# A minibinder against a Frankia Lrp/AsnC family regulator

The starting design is a 92-residue minibinder that lays a strand and a helix against an Lrp/AsnC family transcriptional regulator from Frankia. All structures and binding effects described here come from computation, not experiment.

Target sequence: MDDLDRALLRLLQENGRRTNRDLALATRVVPSTSLQRVRSLIERGIISGFRAELDLAAIGRPVQALVSVRVRPSSRAVMEDFRTWAAGLRETVSVFSMAGDADFLLHVAVPDVDGLYGLVVDRITERSEVSDVQTSLVFDHRRAPSLEPVHPAE

Starting binder: MKKIYKLTINLSKDKYSIEITFTIEKEGDKYKILKVELIWYKNGKIRKRAKINLDIDVDPEKAISVFLSILNRAKRRLKGKPKITFTFEEVN

In silico complex, binder last:
Amino acid sequence: MDDLDRALLRLLQENGRRTNRDLALATRVVPSTSLQRVRSLIERGIISGFRAELDLAAIGRPVQALVSVRVRPSSRAVMEDFRTWAAGLRETVSVFSMAGDADFLLHVAVPDVDGLYGLVVDRITERSEVSDVQTSLVFDHRRAPSLEPVHPAE
Amino acid sequence: MKKIYKLTINLSKDKYSIEITFTIEKEGDKYKILKVELIWYKNGKIRKRAKINLDIDVDPEKAISVFLSILNRAKRRLKGKPKITFTFEEVN
């Protein structure tokens, strides 16, 4: 990971729609160089993909919550079935598989608090493998604007 | 001066029961539902627990709407006509 790679990563995190020409100009390299480097970052899996970022309120899901779930029995099959089901819910933004007292943490977005009651009481707790659910409303969520790769220590 | 109240709703039918507890904070004319807790029982043993931390400001109409929404969802789980009891108390 050199300084050119780091600059390309910063520029693409600011705006993933930057053209190769714009990347080359901003980093002061010829376009074939920036093109090859971005391709290399993708092939190496350092850039895992490009996605549109949506405003949850603008798409009608302004109420966010974190839902931690304990699943029993904790067999691999039961855990995998729950994870796949939870990831497929329309309300789910993301799912974390966790160590500790809870097995999963779901970040969910719903139209209103009544929708949260329905998700928790009618759907999640209705599953036979779910033994414990703890839910907290999220009042604010902020993402880091740019991530920097770690340097090896010398 | 803040006062804490608990509204407990118990639903039971046959060997199944559900205990729903709302924790409510009152300060002057302001009310806040801090959380709702649900416990599902079978033959007197706990089968499931759920807690929803809300920390939401409510007026009396909104509070009743919240209570009814959760009560009606839990009641559908028990099919038929469950016995429903209520207790309301100030907690110090």
């Amino acid at each position: 990971m050199d300084d050119l790679d780091r600059a390309l990563l910063r520029l693409l995190q600011e705006n993933g729609r930057r053209t190769n020409r714009d990347l080359a100009l901003a980093t002061r390299v010829v376009p074939s160089t920036s093109l090859q480097r971005v391709r290399s970052l993708i092939e190496r899996g350092i850039i895992s993909g490009f996605r549109a970022e949506l405003d949850l309120a603008a798409i009608g899901r302004p109420v966010q919550a974190l839902v931690s779930v304990r699943v029993r029995p904790s067999s691999r099959a039961v855990m995998e079935d729950f994870r796949t089901w939870a990831a497929g819910l329309r309300e789910t933004v993301s799912v974390f598989s966790m160590a500790g007292d809870a097995d999963f943490l779901l970040h969910v977005a719903v139209p209103d608090v009544d929708g949260l009651y329905g998700l928790v009481v009618d759907r999640i707790t209705e599953r036979s493998e779910v033994s414990d659910v703890q839910t907290s409303l999220v009042f604010d969520h902020r993402r880091a604007p740019s991530l920097e790769p770690v340097h090896p220590a010398e | 001066m803040k006062k804490i109240y608990k509204l407990t709703i118990n639903l039971s039918k046959d060997k199944y029961s559900i205990e729903i507890t709302f924790t409510i904070e009152k300060e002057g004319d302001k009310y806040k539902i801090l959380k709702v807790e649900l416990i599902w029982y079978k033959n007197g043993k706990i089968r499931k627990r759920a807690k929803i931390n809300l920390d939401i400001d409510v007026d009396p109409e909104k509070a009743i709407s919240v209570f009814l929404s959760i009560l009606n969802r839990a009641k559908r789980r028990l099919k038929g006509k469950p016995k429903i009891t209520f207790t309301f108390e100030e907690v110090n």

The binder's fourth strand pairs with a target strand, the backbones of R49, K51 and N53 hydrogen-bonding along the target's S131 to L137. Beside it, the binder's helix faces a target helix bearing D114, Y117, V121 and D122. Each trial alters the current lead, initially this design.

## Trial 1: I52L

The binder's I52, on the pairing strand, rests against the target's V120 and T135. Swapping it for leucine leaves predicted affinity about level. Leucine keeps these neighbors and reaches Y117, while binder K51 loses touch with Q134. The two similarly sized hydrophobic residues seem interchangeable here, and the lead stands.

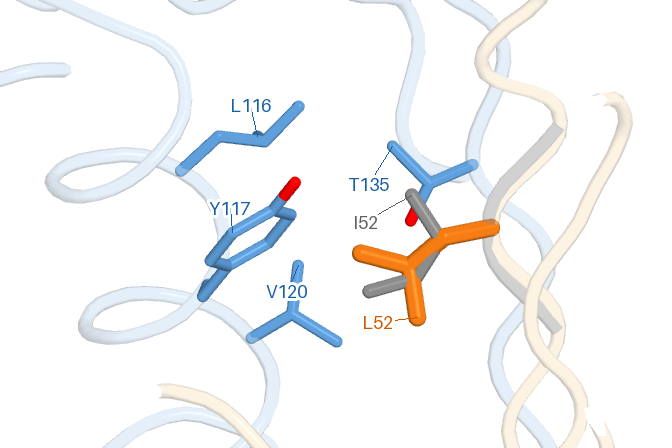
I52L beside L116, Y117, V120 and T135, with the old side chain gray, the new one orange and target residues blue. Dashes in these pictures mark polar contacts in a single prediction; some don't hold up in repeat predictions, and the text doesn't count them.

## Trial 2: D55N/A63L

D55, on the binder's fifth strand, grazes the target's F139, while helical A63 has no lasting target contact. The pair is predicted to be harmless, without displacing the lead. N55 sits more fully against F139 and L63 stays clear of the target, suggesting that both positions are peripheral.

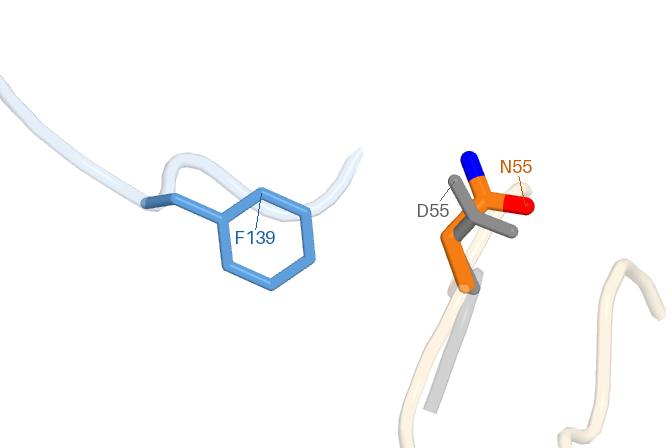
D55N near the target's F139.

## Trial 3: R47Q/I52V

On the binder's pairing strand, R47 brushes the target's S131, and I52 meets V120 and T135. Predicted affinity falls, and the swaps are dropped. Q47 still only brushes S131, while V52 touches Y117 and T135 but loses V120. The shorter valine may underfill this hydrophobic site, though the loss of charge at 47 could also contribute.

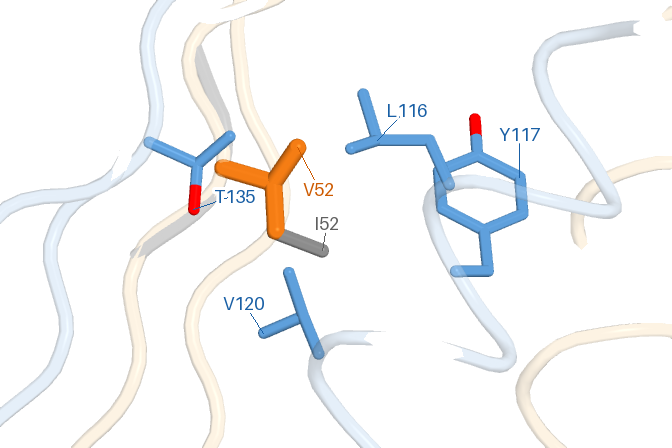
I52V among the target's L116, Y117, V120 and T135.

## Trial 4: K51I/R76K

The binder's K51 lies against the target's Q134 and bonds through its backbone to V133 and T135. R76, on the binder's helix, forms a salt bridge with D122. Predicted affinity hardly moves, so the lead remains. I51 preserves the old contacts, whereas K76 has no persistent partner. That salt bridge appears dispensable, perhaps because binder R73 also engages D122.

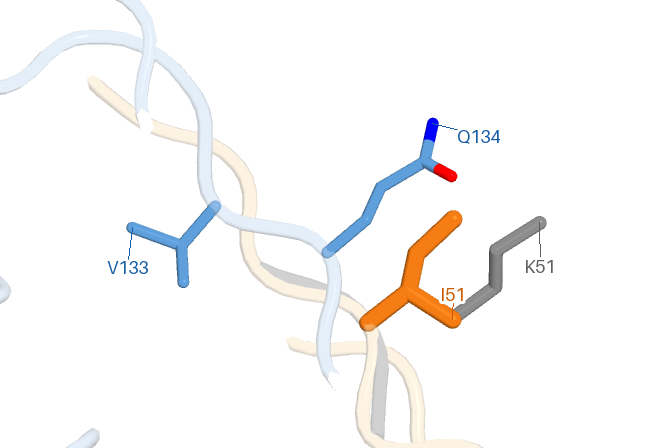
K51I beside the target's V133 and Q134.

## Trial 5: I56V/R73Q

I56, on the binder's fifth strand, skims the target's Y117 and L137. Helical R73 lies along Y117, G118 and V121, forms salt bridges with D114 and D122, and hydrogen-bonds to the D114 backbone. Predicted affinity decreases sharply, and the pair is discarded.

Q73 retains only a contact with D122, V56 skims only L137, and binder S69 loses its hydrogen bond to D114. Removing a positive charge between two aspartates is the likelier cause, although the swaps are not separated here.

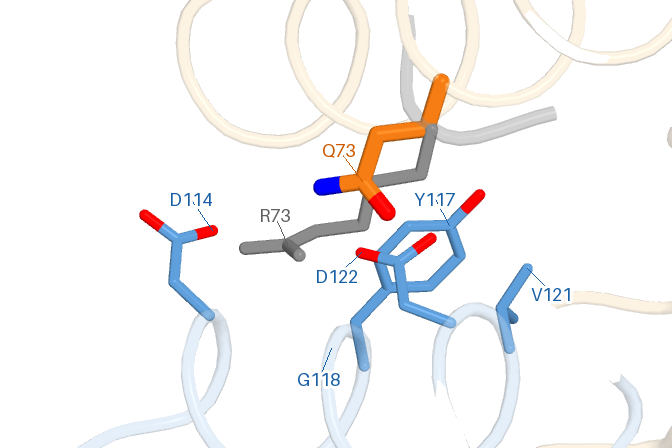
R73Q facing the target's D114, Y117, G118, V121 and D122.

## Trial 6: R73F

The binder's R73, which spans the target's D114 and D122, now becomes phenylalanine on its own. Predicted affinity falls steeply, and the lead keeps arginine. F73 touches V121 and D122 but cannot form salt bridges, and binder R77 loses its bond to the V121 backbone. Neither an aromatic ring nor the earlier neutral amide seems able to replace arginine's reach and charge.

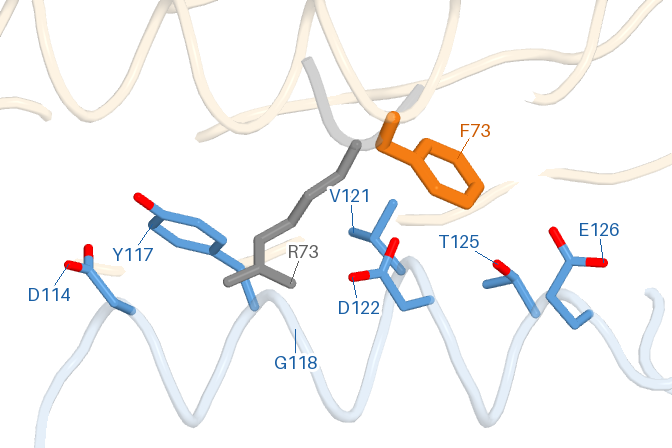
R73F with the target's D114, Y117, V121, D122 and neighboring residues.

## Trial 7: K51F/R73F

Phenylalanine replaces both binder K51, which lies against the target's Q134, and R73, the partner of D114 and D122. The combination is predicted to be very harmful and is set aside. F51 maintains the strand contacts, while F73 again lacks the salt bridges. Since R73F alone incurs a large loss, little can be concluded about F51.

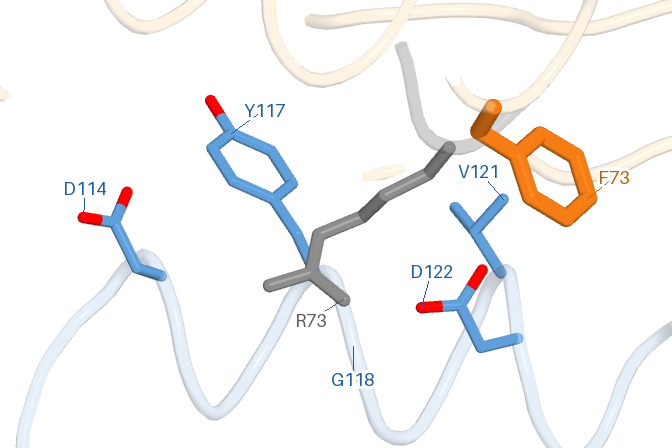
R73F alongside the target's D114, Y117, G118, V121 and D122.

## Trial 8: I56V/R77E

The binder's I56 makes glancing contact with the target's Y117 and L137. Its helical R77 hydrogen-bonds to T125 and the V121 backbone and leans against E126. Predicted affinity decreases greatly, leaving the lead in place.

E77 merely grazes V121, V56 skims V113 and L137, and binder R76 loses its salt bridge. Glutamate near the acidic D122 and E126 is plausibly repelled, but I56V is never tested alone and may share responsibility.

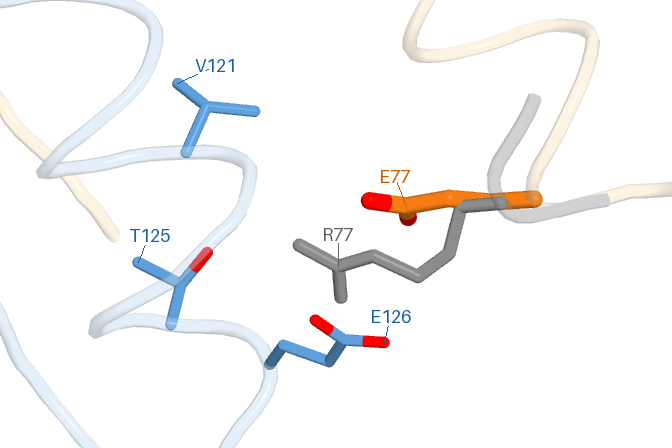
R77E near the target's V121, T125 and E126.

## Trial 9: K48F

K48, on the binder's pairing strand, hydrogen-bonds to the backbone of the target's loop residues T125 and R127 and touches V130. With phenylalanine, predicted affinity falls a long way, and the swap is rejected. The ring contacts T125, V130 and V133, but the hydrogen bonds vanish, as does the bond from binder R77 to V121. The loop's carbonyl oxygens probably need a donor that added nonpolar surface cannot replace.

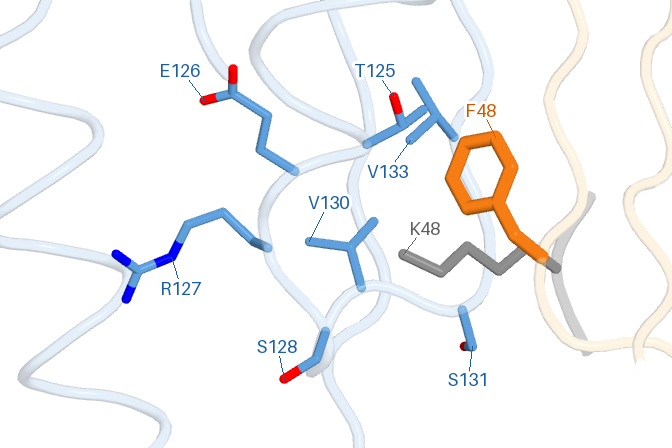
K48F against the target's T125, R127, V130, V133 and neighboring residues.

## Trial 10: K51T/I52F

These swaps alter adjacent residues on the binder's pairing strand: K51, against the target's Q134, and I52, against V120 and T135. Predicted affinity rises, and this design becomes the current lead.

T51 keeps the backbone pairing and adds a hydrogen bond to Q134. F52 retains the old neighbors and extends to L116, Y117 and V121. The ring likely fills the space between target helix and strand better than the smaller leucine, isoleucine or valine. Threonine also suits a β-strand, and neither swap can be credited alone.

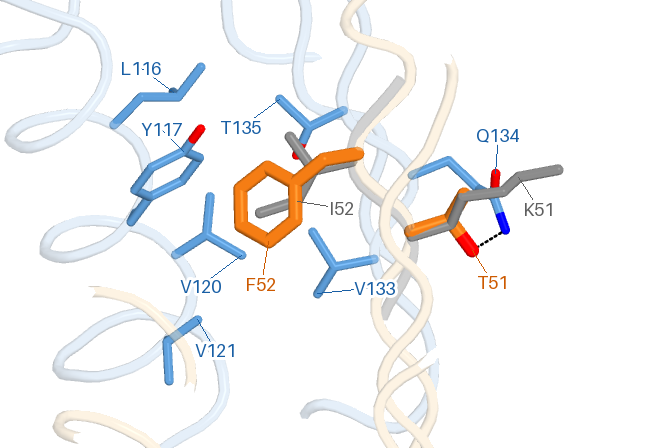
K51T/I52F with the target's L116, Y117, V120, V121, V133, Q134 and T135.

## Trial 11: S12T

S12, on the binder's first strand, has no regular contact with the target. Predicted affinity is essentially unchanged, and the swap is not retained. T12 also stays off the interface, so its extra methyl group presumably has nothing to engage.

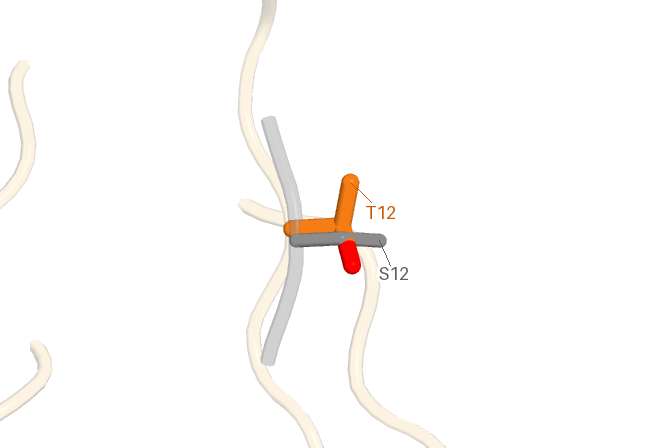
S12T, with no target residue close enough to be drawn.

## Trial 12: R49K

The binder's R49 pairs through its backbone with the target's S131 and V133. Lysine is predicted to be harmless but no advance, so arginine stays. The same hydrogen bonds persist, as expected for contacts made by the main chain.

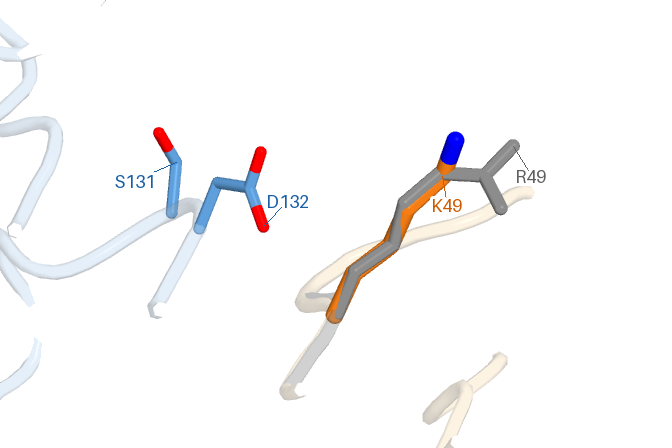
R49K beside the target's S131 and D132.

## Trial 13: V66H

V66, on the binder's helix, touches the target's Y117. Predicted affinity increases with histidine, which joins T51 and F52 in the current lead. H66 still lies against Y117, now hydrogen-bonds to it, and reaches V113. Binder L54 also gains contact with V113, and L38 with V121. An imidazole probably suits this site because it offers tyrosine both a flat surface and a polar partner.

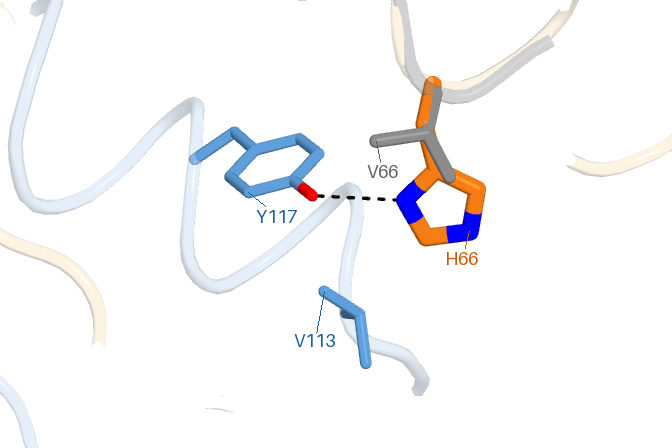
V66H next to the target's V113 and Y117.

## Trial 14: R77N

In the current lead, binder R77 hydrogen-bonds to the target's V121 and T125 and forms a salt bridge with E126. Asparagine leaves predicted affinity much the same and is not adopted. N77 makes just a hydrogen bond to E126, so the contacts do not explain the tolerance. Taken with the glutamate trial, this suggests that avoiding negative charge matters more than keeping arginine.

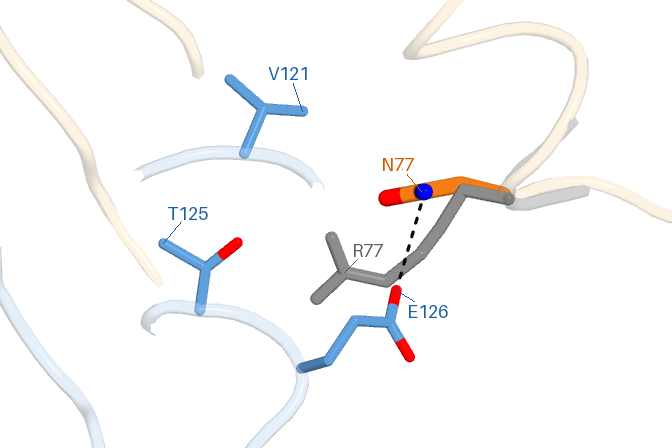
R77N near the target's V121, T125 and E126.

## Trial 15: R49L

Binder R49, backbone-paired with the target's S131 and V133, now becomes leucine. Predicted affinity holds steady, and the lead is unchanged. L49 preserves the pairing and touches D132, while binder L38 loses V121. With lysine and leucine both tolerated, this position appears to contribute mainly its backbone.

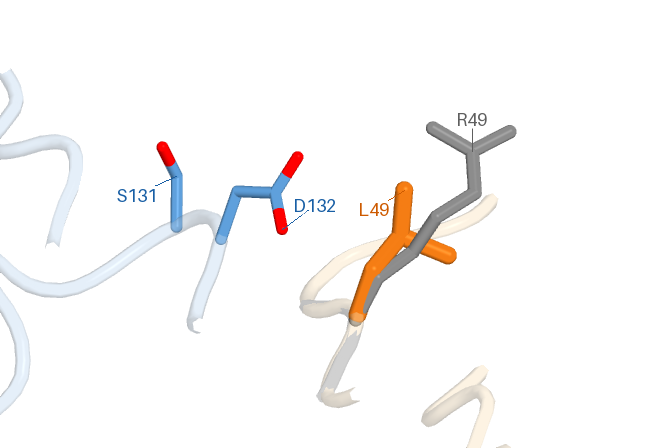
R49L beside the target's S131 and D132.

## Trial 16: A50Y/I70R

A50, on the binder's pairing strand, lightly touches the target's V120, T125 and V133, while helical I70 rests against Y117. The pair is predicted to be strongly harmful and is not kept.

Y50 contacts T125, and R70 stays against Y117 while forming salt bridges with D114 and D122. However, the binder shifts on the target: its L38 loses V121, W40 loses T125, and T51 loses the hydrogen bond to Q134. Tyrosine may be too bulky, or R70 may crowd R73, and the trial cannot distinguish these explanations.

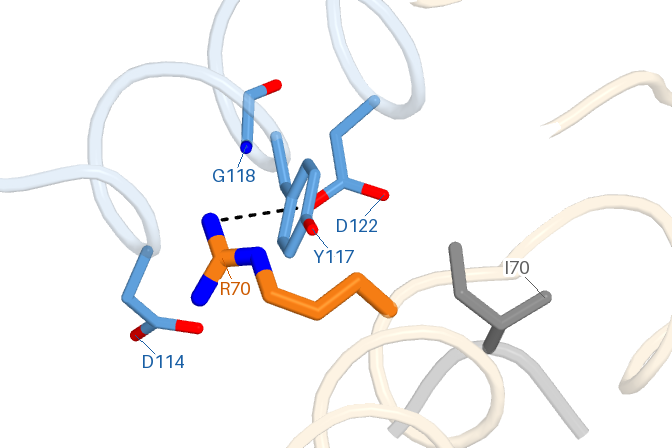
I70R with the target's D114, Y117, G118 and D122, the old binder overlaid on the new pose.

## The resulting design

The best design carries K51T/I52F/V66H. Its predicted affinity is far above that of the start, and its interface is modelled with confidence.

Final binder: MKKIYKLTINLSKDKYSIEITFTIEKEGDKYKILKVELIWYKNGKIRKRATFNLDIDVDPEKAISHFLSILNRAKRRLKGKPKITFTFEEVN

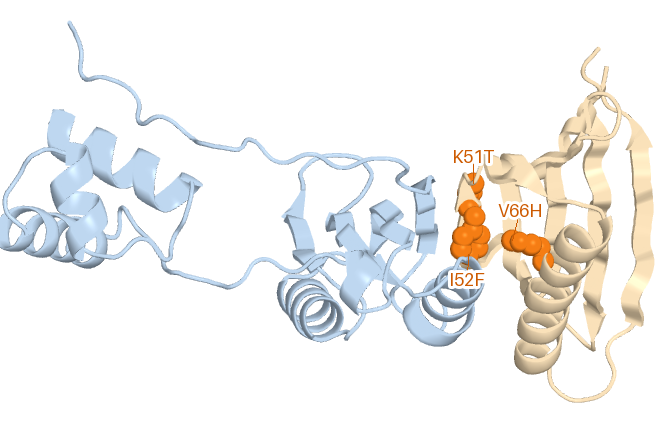
The whole final complex, with the target pale blue, the binder pale orange and side chains that differ from the start as orange spheres.

## What this target wants from a binder

The predictions favor a binder strand that pairs with the target's S131 to L137 through positions 49, 51 and 53, with some freedom of side chain at 49 and 51. The best combination tried puts threonine at 51, toward the target's Q134, and phenylalanine at 52, among L116, Y117, V120 and V121. At binder position 66, histidine is favored for both touching and hydrogen-bonding to the target's Y117.

The clearest predicted needs are binder R73, between the target's D114 and D122, and a donor such as K48 for the loop backbone at T125 and R127. Phenylalanine is best avoided at both positions. Evidence from paired swaps also argues, less firmly, against shrinking residue 52, placing an acid at 77, or introducing tyrosine at 50 together with arginine at 70.